The target is a MATH domain-containing protein from Escallonia rubra, and the binder is a nanobody.

Target sequence: MKIESFSLLRASKIEKYVSDASGMPCRFDHMKSEGGFDRFLPLETFNTSNGFLDDNDSCILGIELSVLRDTGEGEYLSIIKDLKTNTFTWTIPKFSDMEDGKKWSDQFNVGGDDYPWFLCLYPKGYGNSHGKSISLYLYFNKTIPEGGKLYAEYKLRIKNHSGDRKKHCVKEDHFWFSPESYYSKGFEDFVALSSLKDQGLKLNDTLIVEVEITFMAVVRGLN

Starting nanobody: EVQLVESGGGLVQPGGSLRLSCAASGVISDVLATGWFRQAPGKGREFVATHNTIFSGGRTNYADSVKGRFTISRDNAGNSVYLQMNSLRAEDTAVYYCLFRLIPRGSGPLSKAYWGQGTQVTVSS

The two are predicted to dock like this:
């Protein structure tokens, strides 16, 4: 396995080789942009009933990264491993009666009680999309301390009422939420207003908006 | 541009009280949350209190170390936030920073955090 950046890597399949993982941290900087282990795990240990292989001959590989500055001060990157409830569904009745401007969803938590989120919908569009498309945005609803960052990968949907997942309008993105950047990210041109009925996205004047947060990581903790 | 103006810090004896104020000016579309953080000498900036305005009725949260002694409040008419600090202790000595998470007018759906410059609170006999 080769690490080319501080980006996080997930694998659901077993690598055929084993490297010796001594537990020593691998430091990356501008001079060393990749690293790995020639000997990650002894093959005997891997092939025993130690819980590394499941019934389908597969395993889960993970990585944790810490970022250190040249001054000896460091940043800690932590993956939020338990996204048990990673989806929030927002049903909006009487869509045609909505006022111009923005509409806030209720708060929802993904990653635990310390990670509150909400959605913002512009039912008649924002900016260049006004009068043409729905605009849809994801907001993080907790103050991130100076030097902290929250990374999320997510899917925003307006659902087709037939339940056919292939007919949902879906857009994916990733973003670093931070005090130096923004607490929100989304799509000004999410879906054309003219397409809502034809694509089955509006039925009985009802829209179903949804977010699925598929991955989260934090720097320096949000506590 | 959005600007924050803090006031109300100073020197106070243990057991005393202070009220911090912070006013946000500029062209603001929405205020999503307000709050207070503090930084003692040689330490990182720590959470004190927040008031979230998105939910019905608002929601306040306090650090355990200040619960029952500090109260955050907001003046909706003036885009101001306050921190009433009672029963002050030496450990409350810090620079206190106000925080607004808001959407500037013309920024569209993009929210940002804005910090004040800080106000010194010193609790000493």
């Amino acid at each position: 396995m080769k690490i080319e950046s501080f980006s996080l890597l997930r694998a659901s399949k077993i690598e055929k080789y084993v490297s010796d993982a001594s537990g020593m941290p691998c430091r990356f900087d501008h001079m060393k942009s990749e690293g790995g282990f020639d000997r990650f795990l002894p093959l005997e240990t891997f092939n025993t009933s130690n819980g590394f292989l499941d019934d389908n001959d597969s395993c889960i590989l993970g990585i944790e990264l810490s970022v250190l500055r040249d001054t000896g001060e460091g940043e800690y990157l932590s993956i939020i491993k338990d996204l048990k409830t990673n989806t929030f569904t927002w049903t909006i009745p009487k869509f045609s009666d909505m006022e111009d401007g923005k509409k806030w969803s209720d708060q929802f938590n993904v990653g635990g009680d310390d990670y509150p989120w909400f959605l913002c919908l512009y039912p008649k569009g924002y900016g260049n999309s006004h009068g043409k498309s729905i605009s849809l945005y994801l907001y993080f609803n907790k103050t991130i301390p100076e030097g902290g960052k929250l990374y999320a990968e997510y899917k925003l949907r307006i659902k087709n009422h037939s339940g056919d997942r292939k007919k949902h309008c879906v857009k994916e993105d990733h973003f670093w939420f931070s005090p130096e950047s923004y607490y929100s990210k989304g799509f000004e041109d999410f879906v054309a207003l003219s397409s809502l009925k034809d694509q089955g996205l509006k039925l009985n004047d009802t829209l179903i908006v949804e977010v699925e947060i598929t991955f989260m990581a934090v720097v320096r903790g949000l506590n | 541009e959005v600007q924050l103006v803090e006031s109300g810090g100073g020197l106070v004896q243990p057991g005393g009280s202070l009220r911090l104020s912070c006013a946000a000016s500029g062209v603001i579309s929405d205020v999503l949350a307000t709050g207070w953080f503090r930084q003692a000498p040689g330490k990182g900036r720590e959470f004190v209190a927040t008031h979230n305005t998105i939910f019905s009725g608002g929601r306040t949260n306090y650090a355990d170390s200040v619960k029952g002694r500090f109260t955050i409040s907001r003046d909706n008419a003036g885009n101001s936030v306050y921190l009433q600090m009672n029963s002050l202790r030496a450990e409350d000595t810090a620079v206190y920073y106000c925080l607004f998470r808001l959407i500037p007018r013309g920024s569209g759906p993009l929210s940002k955090a804005y910090w004040g410059q800080g106000t010194q609170v010193t609790v000493s006999s």

The site spans strands bearing target Tyr137 and Tyr139 and loops bearing Lys102, Trp104, Tyr182 and Tyr183. Each chain is numbered sequentially, not by an antibody scheme. All structures and outcomes here are computed, and none is confirmed by experiment. Mutations are made in the binder and judged against the reference, the best design so far.

## Trial 1

Do Ser29 to Ile, Leu99 to Thr, Ser111 to Lys and Lys112 to Arg together compromise binding?

Result: Yes, severely, in the prediction. In the reference, these positions touch target Lys102, Thr143, Tyr139 and the Tyr182–Ser184 stretch. The variant cannot be placed reliably, so the cause is unclear.

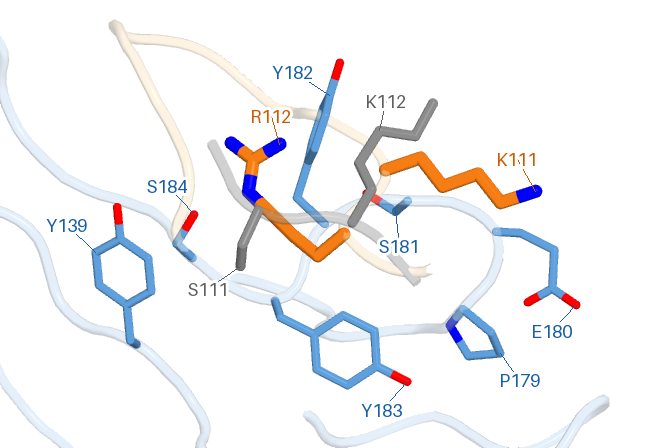
Ser111 to Lys and Lys112 to Arg, overlaid on the earlier pose near target Tyr139, Tyr182 and Tyr183, with old side chains gray, new ones orange and target residues blue. Each close-up shows one of several predicted models, with close polar atoms joined by dashes; a bond that most other predictions lack is treated as absent in the text.

## Trial 2

Suppose Arg59 to Gln and Gly108 to Tyr were present. Would the nanobody bind more poorly?

Result: Yes, it is predicted to. Binder Arg59 only grazes target Gln107, while the Gly108 backbone hydrogen-bonds to target Tyr126. A bulky ring may distort that loop, but the new pose is uncertain.

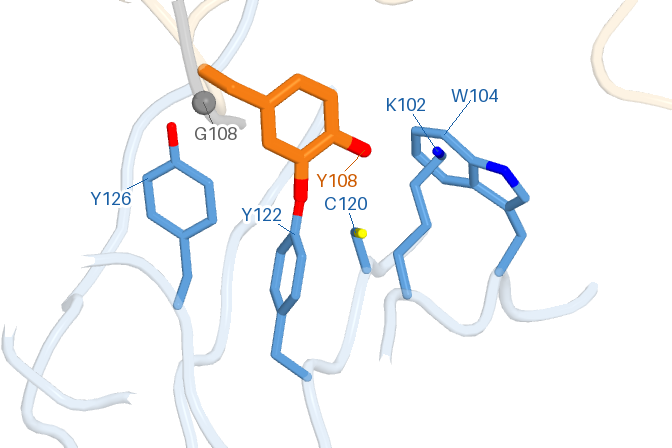
Gly108 to Tyr, with target Trp104, Tyr122 and Tyr126.

## Trial 3

Does the nanobody bind better with Asp30 to Asn and Ile103 to Val?

Result: No, predicted binding is far worse. Asn lacks the charge for Asp30's salt bridge to target Lys102, and Val shortens a side chain lying against target Trp104 and Tyr139. Either could matter, though no dependable pose emerges.

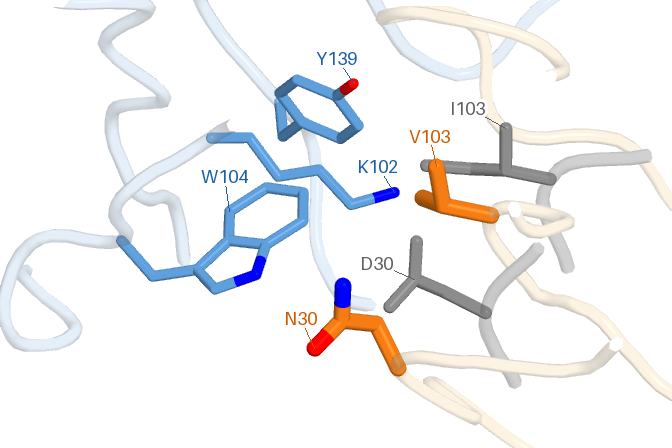
Asp30 to Asn and Ile103 to Val, with target Lys102, Trp104 and Tyr139.

## Trial 4

Which way does binding move with Ser29 to Met, Arg101 to Ile, Leu110 to Gly and Ser111 to Pro?

Result: Sharply downward in the model, with no trustworthy pose. Ile cannot make Arg101's hydrogen bonds to target Asn141 and Thr143, Gly removes the side chain touching target Tyr182, and proline may disrupt backbone pairing with target Tyr183.

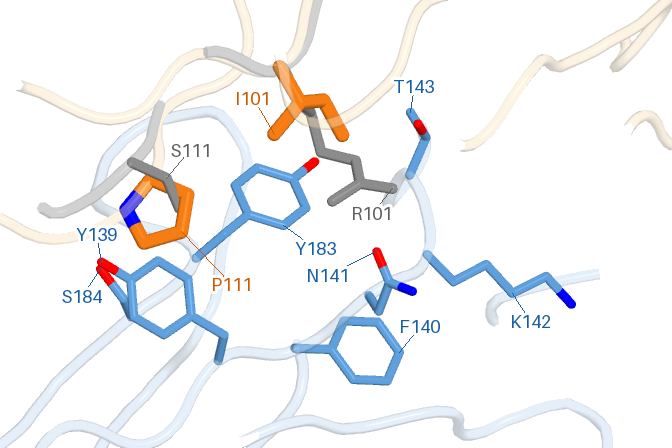
Arg101 to Ile and Ser111 to Pro, overlaid on the earlier pose near target Tyr139, Asn141 and Tyr183.

## Trial 5

Would swapping the reference for the Ala113 to Asp variant improve binding?

Result: Yes, an improvement is predicted. Asp keeps alanine's contact with target Tyr183 and adds a hydrogen bond, a good use for a carboxylate beside tyrosine. Binder Arg101 now bonds to the backbone of target Phe140 and Lys142. These gains apparently outweigh losses that include binder Arg45's salt bridge to target Glu146. This variant becomes the reference.

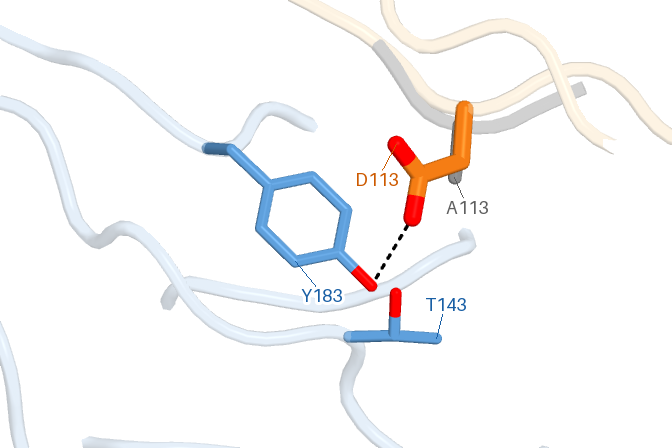
Ala113 to Asp, with target Thr143 and Tyr183.

## Trial 6

Does the Leu110 to Arg variant outperform the reference?

Result: No, predicted performance is on par. Arg loses leucine's contact with target Tyr137 but still meets Tyr182, perhaps through its hydrocarbon stem. Leu110 stays.

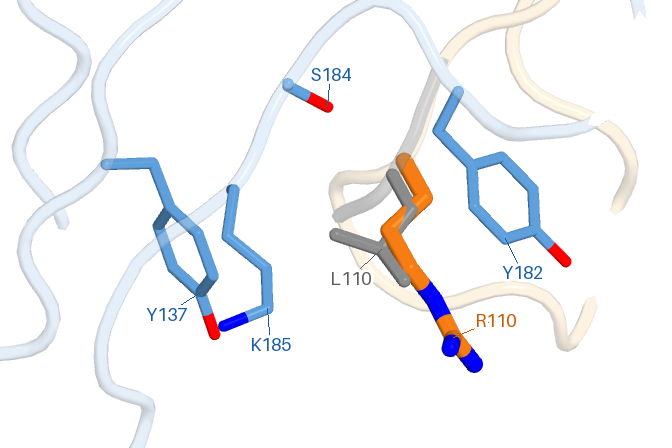
Leu110 to Arg, with target Tyr137 and Tyr182.

## Trial 7

Do Ser29 to Leu and Arg101 to Trp compromise binding?

Result: No, they improve predicted binding. Trp trades arginine's hydrogen bonds for broad contact with target Tyr139, Phe140, Asn141 and Tyr183, plausibly suiting this aromatic patch. Leu29 brushes target Tyr126, where Ser had no steady partner. Credit cannot be divided, and both mutations carry forward.

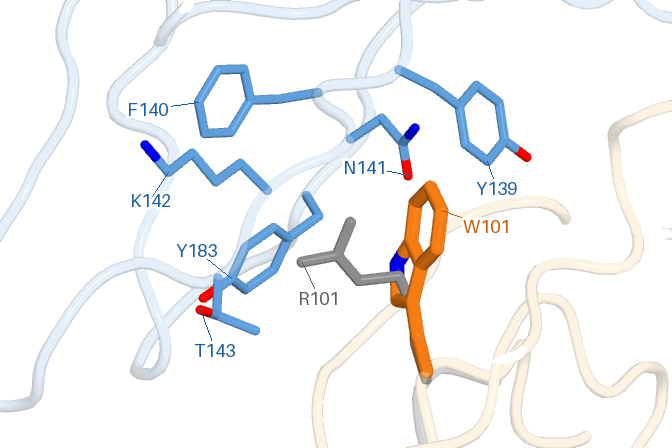
Arg101 to Trp, with target Tyr139, Phe140, Asn141 and Tyr183.

## Trial 8

Suppose Trp101 to Leu were present. Would this be a poorer binder?

Result: Yes, a much poorer one by prediction. Of tryptophan's partners on the target, Leu retains only Tyr183. Hydrophobicity alone seems insufficient without the reach to span this patch.

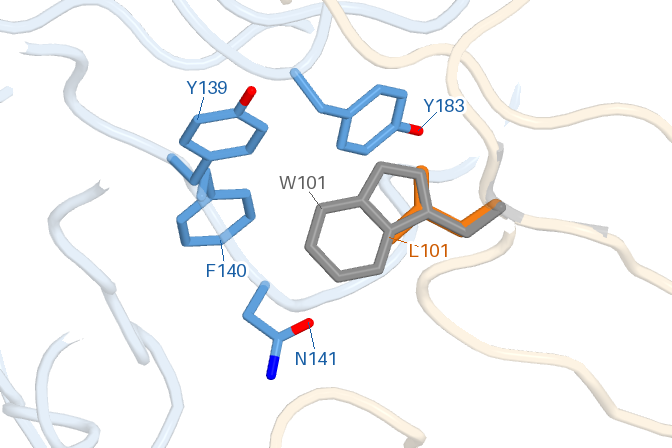
Trp101 to Leu, with target Tyr139, Phe140 and Tyr183.

## Trial 9

Does the nanobody bind better with Thr34 to Val, Trp101 to Arg, Pro109 to Gly and Ser111 to Ala?

Result: Yes, computed binding is better. Arg101 hydrogen-bonds to target Tyr139 and the Phe140 and Lys142 backbone. Gly109 gives up proline's close fit against target Tyr122, Tyr126 and Tyr137, while binder Gly108 gains a backbone bond to Tyr137. Ala111 loses serine's side-chain bond to target Ser184 but keeps the backbone bonds, and position 34 still makes no steady contact. No mutation is isolated, and all four enter the reference.

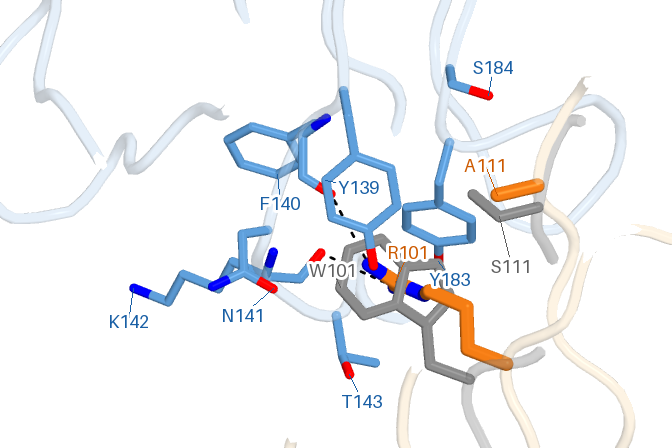
Trp101 to Arg and Ser111 to Ala, with target Tyr139, Phe140, Lys142 and Tyr183.

## Trial 10

Which direction does binding move with Ile54 to Phe?

Result: Steeply downward, as modelled. Like Ile, Phe touches target Trp104, Phe118 and Tyr139, but binder Asn52 loses its bond to target Asn141, and binder Phe55 and Ile103 lose contacts. The larger ring probably displaces its neighbors.

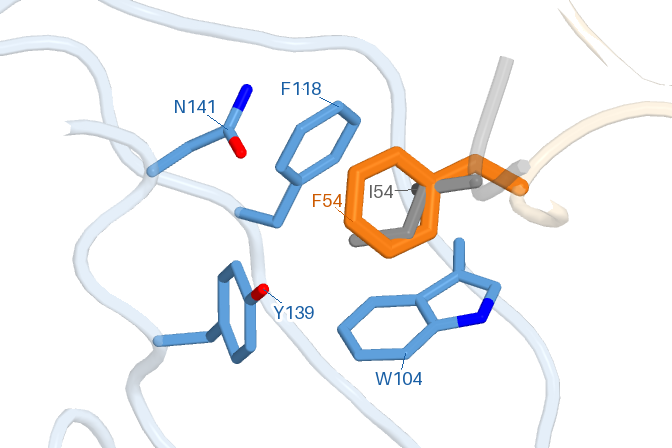
Ile54 to Phe, with target Trp104, Phe118 and Tyr139.

## Trial 11

Would adopting Arg101 to Lys and Gly108 to Asp improve binding?

Result: No, a setback is predicted. Lys bonds to target Thr143 instead of reproducing arginine's network, and Asp108 brings negative charge close to target Glu188. Either could be responsible.

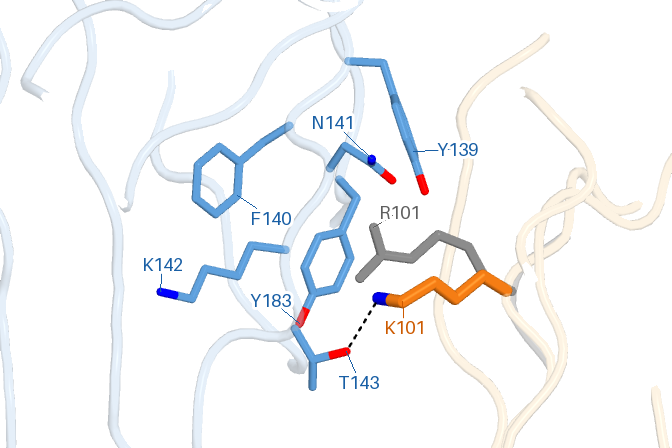
Arg101 to Lys, with target Tyr139, Thr143 and Tyr183.

## Trial 12

Is it correct that the Gly109 to Asp variant outperforms the reference?

Result: No, it is predicted to underperform. Where Gly makes only glancing contact, Asp forms a salt bridge with target Lys102 and a hydrogen bond to Tyr122. However, binder Ile103, Ser107 and Lys112 lose contacts, suggesting a costly shift in their loop, CDR3.

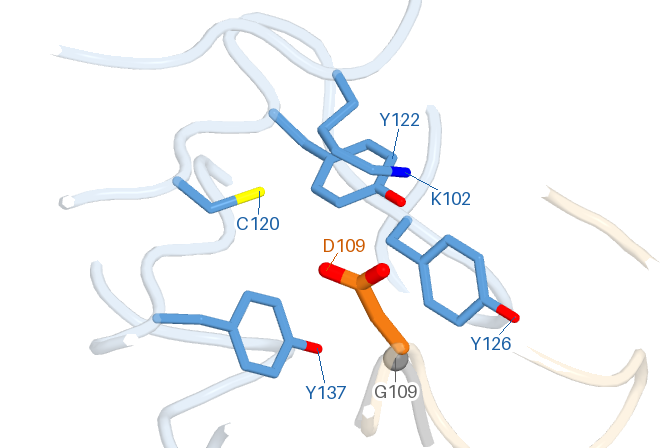
Gly109 to Asp, with target Lys102, Tyr122 and Tyr126.

## Trial 13

Does Gly109 to Leu compromise binding?

Result: Yes, modelled binding weakens. Leu nestles against target Tyr122, Tyr126 and Tyr137, but binder Ile103 and Ser107 again lose contacts, as does Gly108. With charged and hydrophobic replacements both costly, this loop may benefit from glycine's small size or flexibility.

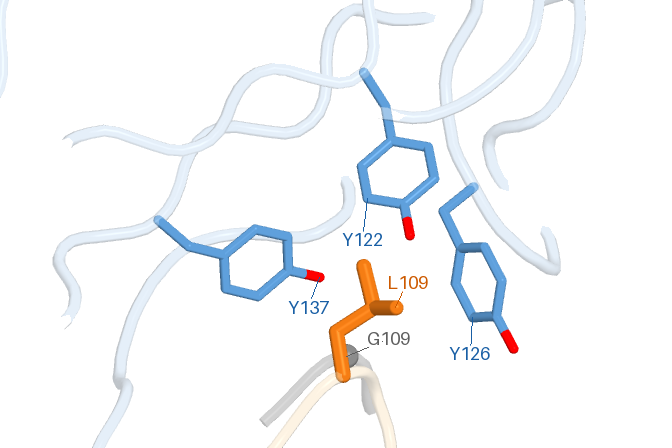
Gly109 to Leu, with target Tyr122, Tyr126 and Tyr137.

## Trial 14

Suppose Leu110 to Tyr and Asp113 to Asn were present. Would binding be poorer?

Result: Yes, it is expected to be far poorer. Tyr keeps leucine's partners and adds a bond to the target Gly186 backbone, while Asn still bonds to target Tyr183. Yet binder Arg101 loses its bonds to the target's Phe140 and Lys142 backbone. Added bulk or lost charge might unsettle it.

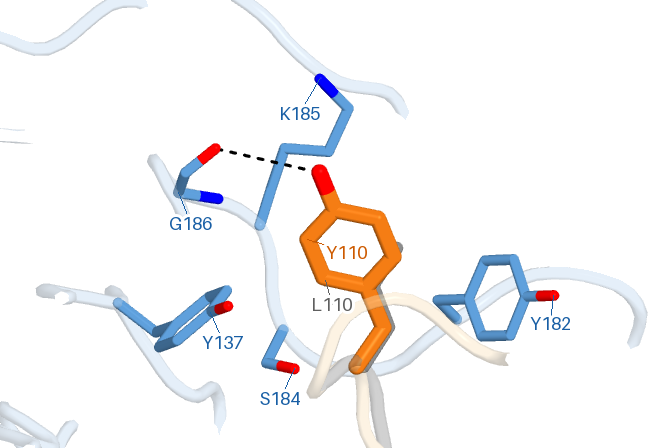
Leu110 to Tyr, with target Tyr137, Tyr182 and Gly186.

## Trial 15

Does the nanobody bind better with Leu32 to Ala and Phe55 to Leu?

Result: No, much worse in the prediction. Ala32 keeps target Tyr139 but loses Trp104, and Leu55 keeps target Phe118 but loses Gln107. The smaller side chains probably leave this surface underfilled.

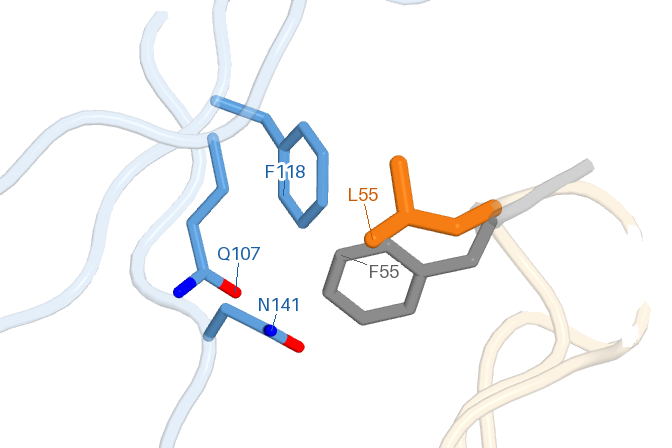
Phe55 to Leu, with target Gln107 and Phe118.

## What the target wants

The best design comes from trial 9 and is predicted to bind far better than the start, with a confidently modelled interface. It carries Ser29 to Leu, Thr34 to Val, Pro109 to Gly, Ser111 to Ala and Ala113 to Asp.

Final nanobody: EVQLVESGGGLVQPGGSLRLSCAASGVILDVLAVGWFRQAPGKGREFVATHNTIFSGGRTNYADSVKGRFTISRDNAGNSVYLQMNSLRAEDTAVYYCLFRLIPRGSGGLAKDYWGQGTQVTVSS

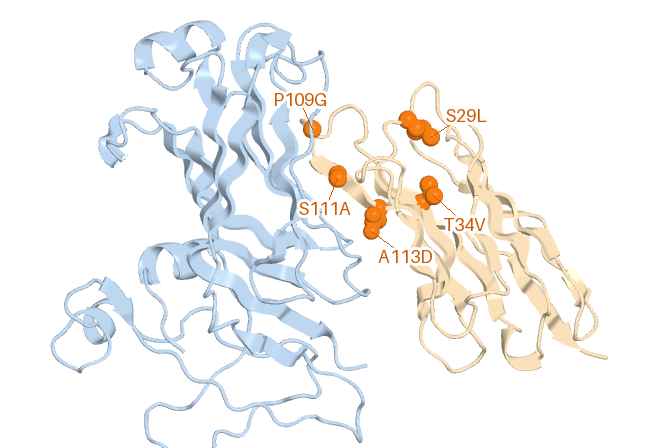
The final complex, with the target pale blue, the binder pale orange and side chains that differ from the start as orange spheres.

The predictions favor well-fitted hydrophobic side chains over target Trp104, Phe118 and Tyr139, supplied by binder Leu32, Ile54 and Phe55. Binder Asp30 and Ile103 meet target Lys102, though their separate importance is untested.

In CDR3, they favor a far-reaching Arg or Trp at 101, between target Tyr139 and Tyr183, and Asp at 113 to bond with Tyr183. The preferred loop has Gly at 108 and 109, Leu or Arg at 110, and a small residue at 111 whose backbone pairs with the target's.

They disfavor Leu at 101, Phe at 54, Asp or Leu at 109, and shrinking 32 and 55 together. Throughout, a new contact is best weighed against the neighboring ones it may disturb.